Designing an antibody against a Streptomyces recombinase

A tyrosine on a helix of the target, a recombinase family protein from the Streptomyces violaceusniger group, lies against two heavy-chain loops of the starting antibody Fv. Every structure here is predicted, and every effect comes from comparing modelled interfaces, not from measurement.

Target sequence: MTDDAPAFVFIYDREFADDAESSESRISACREYARLMGWEVAGQWVEPQGSGNRLNWRGMAAAMAHQGNGRKAICLVSGWDRISIDPQEWVALRRLVHRAGGMCWSVDTASSVS

Starting antibody, numbered sequentially along each chain: VH: EVQLQQSGPELVKPGASVKMSCKASGYIFVVHQMHWVKQKPGQGLEWIGYIYHFLGKTKYNEKFKGKATLTSDKSSSTAYMELSSLTSEDSAVYYCARDQNAEYWGQGTLVTVSA VL: DIVMTQSPATLSVTPGDRVSLSCRASQSIVDNLHWYRQKSHESPRLLIKYADRLSSGIPSRFSGSGSGSDFTLSINSVEPEDVGVYYCQNSLYGSITFGSGTKLEIK

Here is the predicted structure of the unmutated complex.
Amino acid sequence: MTDDAPAFVFIYDREFADDAESSESRISACREYARLMGWEVAGQWVEPQGSGNRLNWRGMAAAMAHQGNGRKAICLVSGWDRISIDPQEWVALRRLVHRAGGMCWSVDTASSVS
Amino acid sequence: EVQLQQSGPELVKPGASVKMSCKASGYIFVVHQMHWVKQKPGQGLEWIGYIYHFLGKTKYNEKFKGKATLTSDKSSSTAYMELSSLTSEDSAVYYCARDQNAEYWGQGTLVTVSA
Amino acid sequence: DIVMTQSPATLSVTPGDRVSLSCRASQSIVDNLHWYRQKSHESPRLLIKYADRLSSGIPSRFSGSGSGSDFTLSINSVEPEDVGVYYCQNSLYGSITFGSGTKLEIK
């Protein structure tokens, strides 16, 4: 199975005070990446600066659980740091996506993890 | 089927430059990274850097800044590496590999630097 | 740079043996650890990705374990075709570091 198989994409972003790029710019990159891959974008979820509760992550995972038939569900981020750099948090967040039947994909590394 | 086909062996003199290629097929070239790896005879693997057309980005191992230059041509799905100011320390096999957990590797390009 | 330390440097075994190869990172890399085998005169081949995920087409006798800074590649019954050099590789933050390798030989 190739990396280029059709997918249904759920874009996630998280804002930090020191970001070199705007959230809009990172999301635009995710959309263009999805377009080149032939992936359909389901929507976008953005954690605002200073948020620690991950309501958008949980909302995205819920949407993934209800997504349509036959296609991979992908959480698409501009970089892994948009999810977390803390190992314990990373594992917990990834578990939520996995339970929803999805996987994570990072544009900046062109890589996925399930 | 993903394939990475590298250019043939090079025999070059000290002080010269060499440019080698890695032609990709079977996937969407612009949305994947192309990594380059050096292996001296009988020795281990050493990462040189990558080029990533989608982001217009290159990243280099600090050791190879000024030595290696990475470019790509999306119309031919080909990545290139140029090595400059060659010395005997540059004699090695050079591999291209797709992405950071590289499932796909080229066959290698042998560079021999000889006076 | 994150330093990857592999041990042993050479491992001589008999076909059918269960073997374990060690890889240690100088700091936590979470699960950003990949294993390759390189046979003589060939390109490296990915065996395990993200510490414990078997790559496509790789026999089930290979398995990976560990997280953080200590990782193990196991072969539960070595076959003659497994001769080669095994490298671990870090990919944390998009920077690539290879270990020095473990040479697997048949007695």

With light-chain R53Q/L92Y, is binding tightened or loosened? Tightened, by the look of the prediction. In CDR-L2, R53 sits near the target's R94, positive against positive. Glutamine removes that likely repulsion and hydrogen-bonds to the backbone of target S114, while light-chain D31 and Y50 also gain hydrogen bonds. Position 92 has no steady contact either way, though its share cannot be separated. Both swaps are kept.

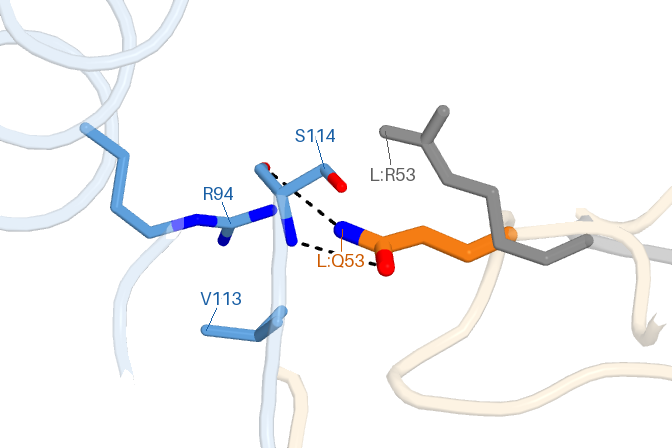
Light-chain R53Q, with the old side chain gray, the new one orange and target R94, V113 and S114 blue. In every panel, a dashed line is a polar contact in that particular model; the text goes by what most predictions agree on, which may be fewer bonds.

Would heavy-chain Y52W/F54L bind more weakly than the best design so far, or more strongly? Far more weakly, the prediction says. In CDR-H2, Y52 hydrogen-bonds to the backbone of target V107, and F54 nestles among target A29, E32, Y33, L36 and V107. The variant cannot be placed reliably on the target, so its contacts are unknown.

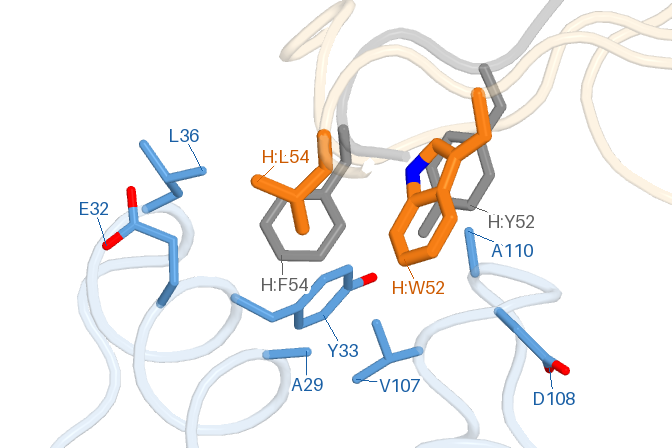
Heavy-chain Y52W/F54L with target Y33, L36 and V107.

How does heavy-chain F54I/L55K rate as a modification? Very harmful to predicted binding. Lysine turns a packing contact with target D108 into a salt bridge, but isoleucine reaches only target Y33 and L36. The new charge pair apparently cannot make up for the broad aromatic ring.

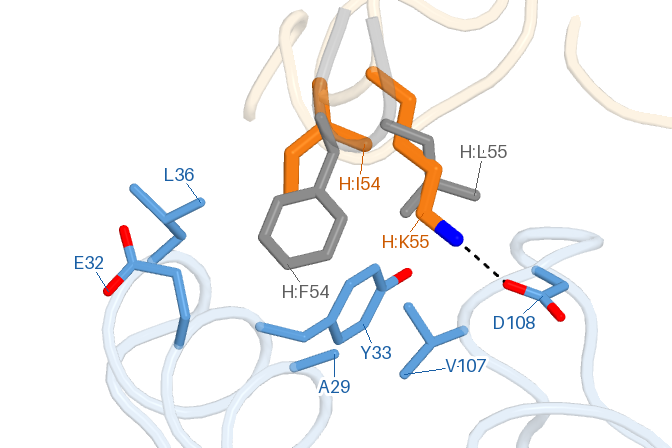
Heavy-chain F54I/L55K with target Y33, L36 and D108.

Does heavy-chain G26K/R98W leave binding unchanged? No, predicted binding falls sharply. G26 only grazes target D4, but R98 in CDR-H3 forms a salt bridge with target D3. Neither replacement holds a contact, and heavy-chain I28 loses its packing against target M37. The broken bridge is a plausible cause.

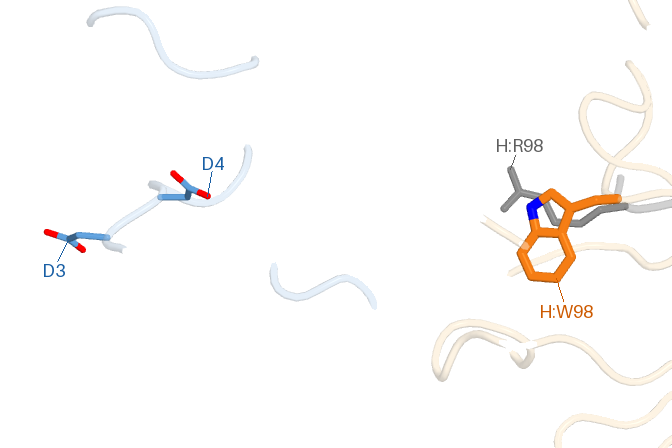
Heavy-chain R98W with target D3 and D4.

If I order heavy-chain D99E/light-chain Y93V, should I expect better or worse binding? Worse; modelled binding drops. Either acid at heavy-chain 99 rests against target A110, whereas the small valine in CDR-L3 gives up tyrosine's contacts with target D81 and I85. That lost packing may explain the drop.

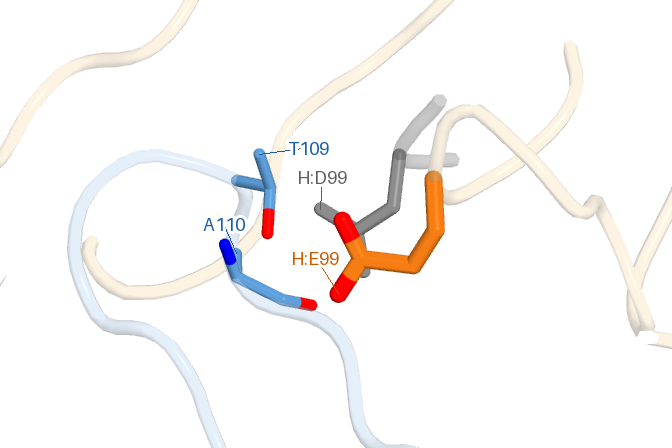
Heavy-chain D99E with target T109 and A110.

Does heavy-chain Y52F/light-chain Y50W tighten or loosen binding? Seemingly neither, as modelled. Lacking a hydroxyl, phenylalanine loses the hydrogen bond to target V107. Tryptophan trades hydrogen bonds with target W80 and S111 for one to the S112 backbone, plus packing against W90. Gains and losses may cancel, and neither swap is kept.

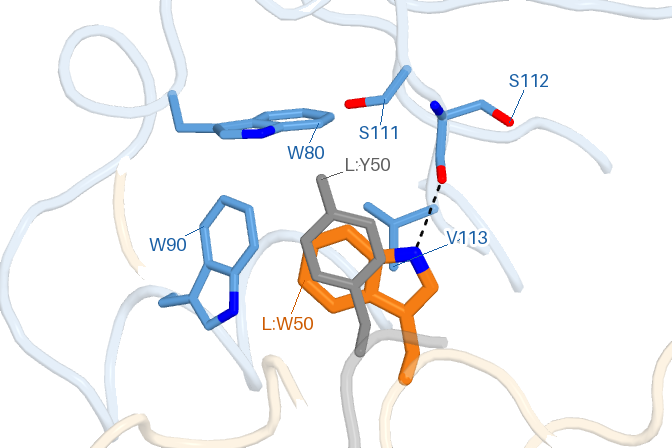
Light-chain Y50W with target W80, W90 and S112.

Would heavy-chain H32R/D99N bind more weakly or more strongly? More strongly, by prediction. In CDR-H1, histidine hydrogen-bonds to target D4; the longer, positive arginine instead pairs with target D3, lies against W105 and bonds to the A110 backbone. Asparagine, which unlike aspartate can donate a side-chain hydrogen bond, also engages that backbone. Either swap could contribute, and both carry forward.

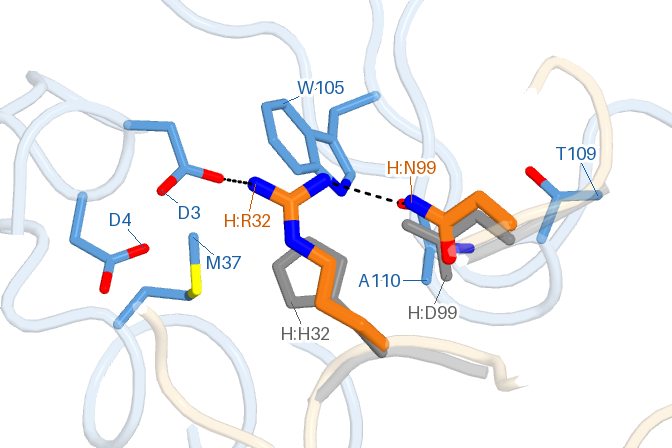
Heavy-chain H32R/D99N with target D3, D4, W105 and A110.

How would you rate heavy-chain R98E/light-chain Y93F? Very harmful, as computed. Phenylalanine packs against target W80 and I85, where tyrosine now only brushes I85. Glutamate, however, abolishes the salt bridge with target D3 and carries the same charge as that aspartate, which probably outweighs the added packing.

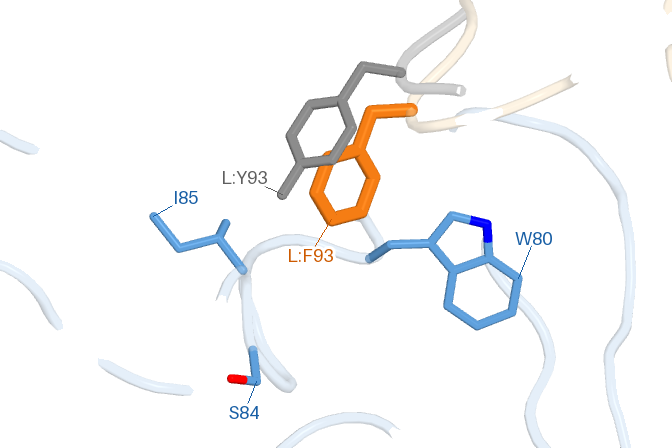
Light-chain Y93F with target W80, S84 and I85.

Is binding the same after heavy-chain I28V/R32L? No, it is predicted to fall steeply. The shorter valine loses isoleucine's contacts with target D4 and M37. Leucine touches target A110 but lacks arginine's salt bridge, backbone hydrogen bond and packing against target W105. Both losses could matter.

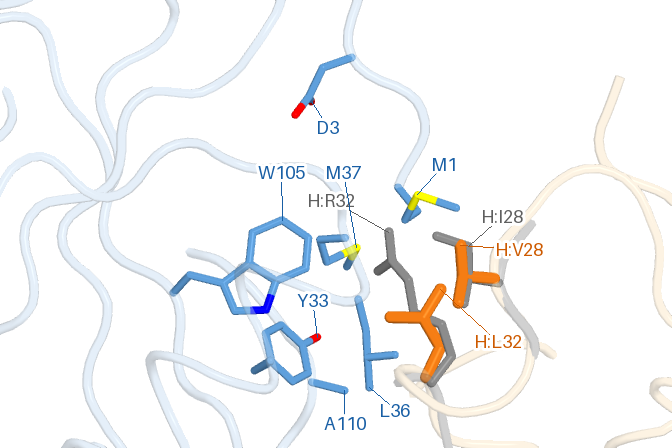
Heavy-chain I28V/R32L with target D3, M37, W105 and A110.

Suppose I order heavy-chain Y27Q/R98S: does it bind better or worse than the best design so far? Worse, in the prediction. Y27 only skims target D3 and D4, and neither new residue makes a lasting contact. The likelier cost is the missing R98 salt bridge, along with heavy-chain R32 letting go of target W105 and A110.

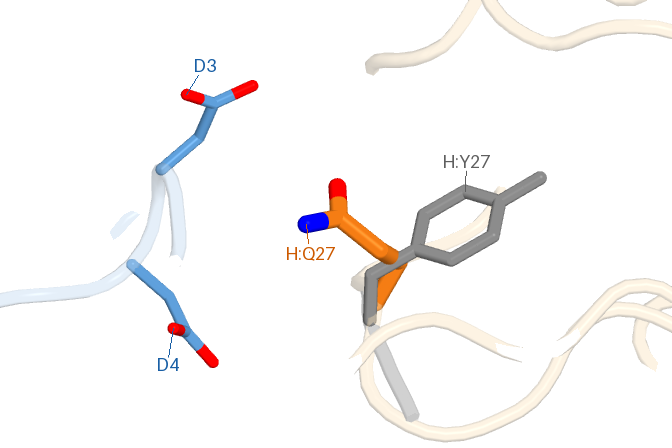
Heavy-chain Y27Q with target D3 and D4.

With heavy-chain V31N/R98L, is binding tighter or looser? Much looser, by the look of the model. Asparagine preserves valine's contacts with target Y33, L36 and M37 and adds a hydrogen bond to the Y33 backbone. Suspicion therefore falls on leucine, which has no charge to pair with target D3.

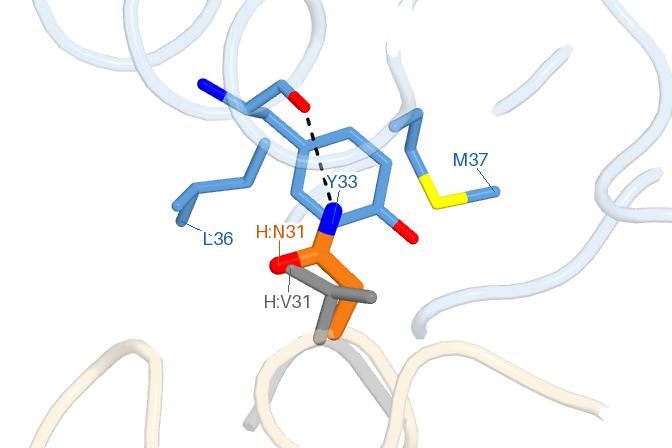
Heavy-chain V31N with target Y33, L36 and M37.

Would heavy-chain R32L/F54M be the weaker binder or the stronger? Much the weaker, as predicted. Leucine packs against target M37 and W105 without arginine's polar bonds, and methionine retains only target Y33 among the ring's partners. The antibody also shifts and heavy-chain R98 loses its salt bridge, so the damage seems to spread beyond the swaps.

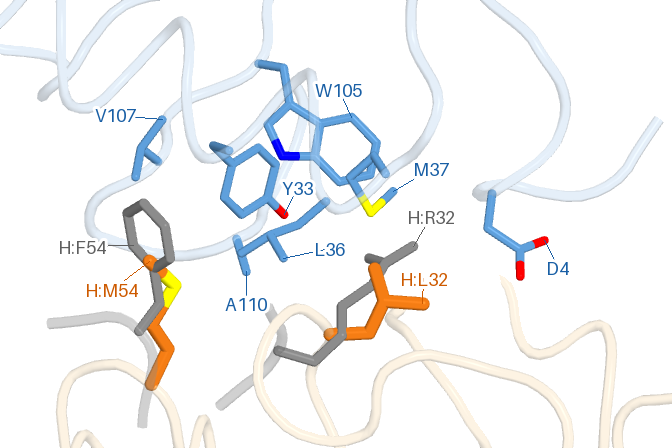
Heavy-chain R32L/F54M with target Y33, M37 and W105.

How does heavy-chain Y27D/R98L rate? Very harmful to modelled binding. Neither new side chain holds on to the target, and target D3 loses its salt bridges to both heavy-chain R98 and R32. Placing an acid near target D3 and D4 may add repulsion.

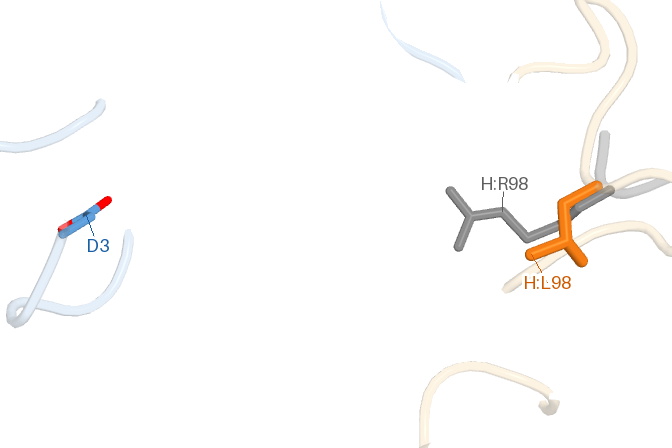
Heavy-chain R98L with target D3.

Does light-chain N32F/Y93Q leave binding unchanged? No, predicted binding goes up. In CDR-L1, asparagine has no steady partner, whereas phenylalanine settles against target W80 and W90. Glutamine gives up only a glancing touch on target I85. Covering the two tryptophans is the likely gain, and both swaps are kept.

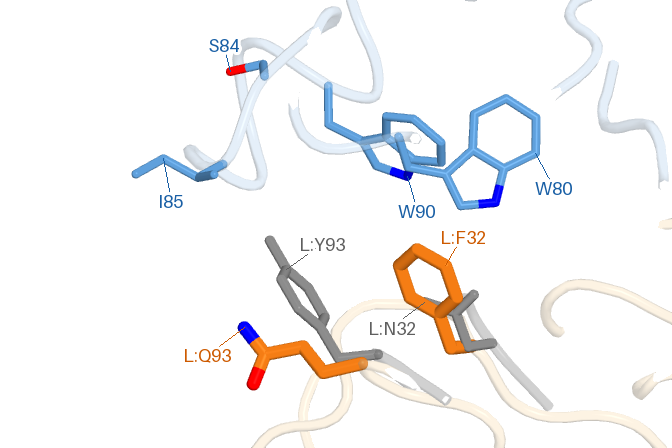
Light-chain N32F/Y93Q with target W80, I85 and W90.

If I order heavy-chain R32M/light-chain Y50W, will it bind better or worse? Neither; it is predicted to be about the same. Methionine loses arginine's polar bonds but packs against target M37 and W105. Tryptophan keeps tyrosine's contact with target V113 and adds W80 and S112, perhaps compensating. Neither swap is kept.

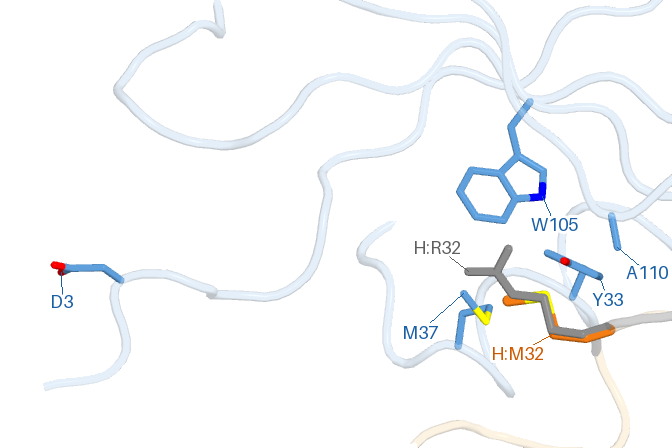
Heavy-chain R32M with target D3, M37 and W105.

The best design overall combines heavy-chain H32R/D99N with light-chain N32F/R53Q/L92Y/Y93Q. Its interface is confidently modelled, and it is predicted to bind far better than the start.

Final sequence: VH: EVQLQQSGPELVKPGASVKMSCKASGYIFVVRQMHWVKQKPGQGLEWIGYIYHFLGKTKYNEKFKGKATLTSDKSSSTAYMELSSLTSEDSAVYYCARNQNAEYWGQGTLVTVSA VL: DIVMTQSPATLSVTPGDRVSLSCRASQSIVDFLHWYRQKSHESPRLLIKYADQLSSGIPSRFSGSGSGSDFTLSINSVEPEDVGVYYCQNSYQGSITFGSGTKLEIK

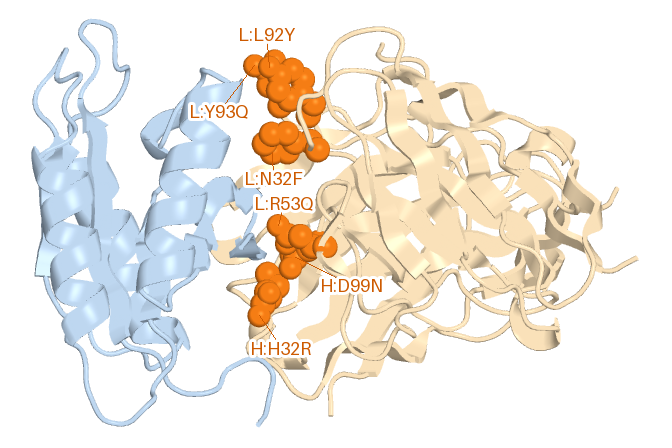
The final complex, with the target pale blue, the antibody pale orange and side chains that differ from the start as orange spheres.

Because the swaps come in pairs, this target's preferences at single positions are inferences. On the heavy chain, the predictions most consistently favor arginine at 98, paired with target D3, and phenylalanine at 54, spanning the target's Y33 helix and V107. Every variant replacing either fares worse, even when it gains contacts elsewhere. They also favor heavy-chain R32 and N99, which bond to the backbone of target A110, while heavy-chain I28, V31 and Y52 supply the surrounding packing.

On the light chain, the predictions favor an aromatic ring at 32 against target W80 and W90, and a neutral polar residue at 53, with light-chain D31 pairing with target R94. They argue against a positive charge beside that arginine, against aliphatic substitutes for heavy-chain F54, and against leucine at heavy-chain 32, although methionine there is tolerated alongside light-chain Y50W.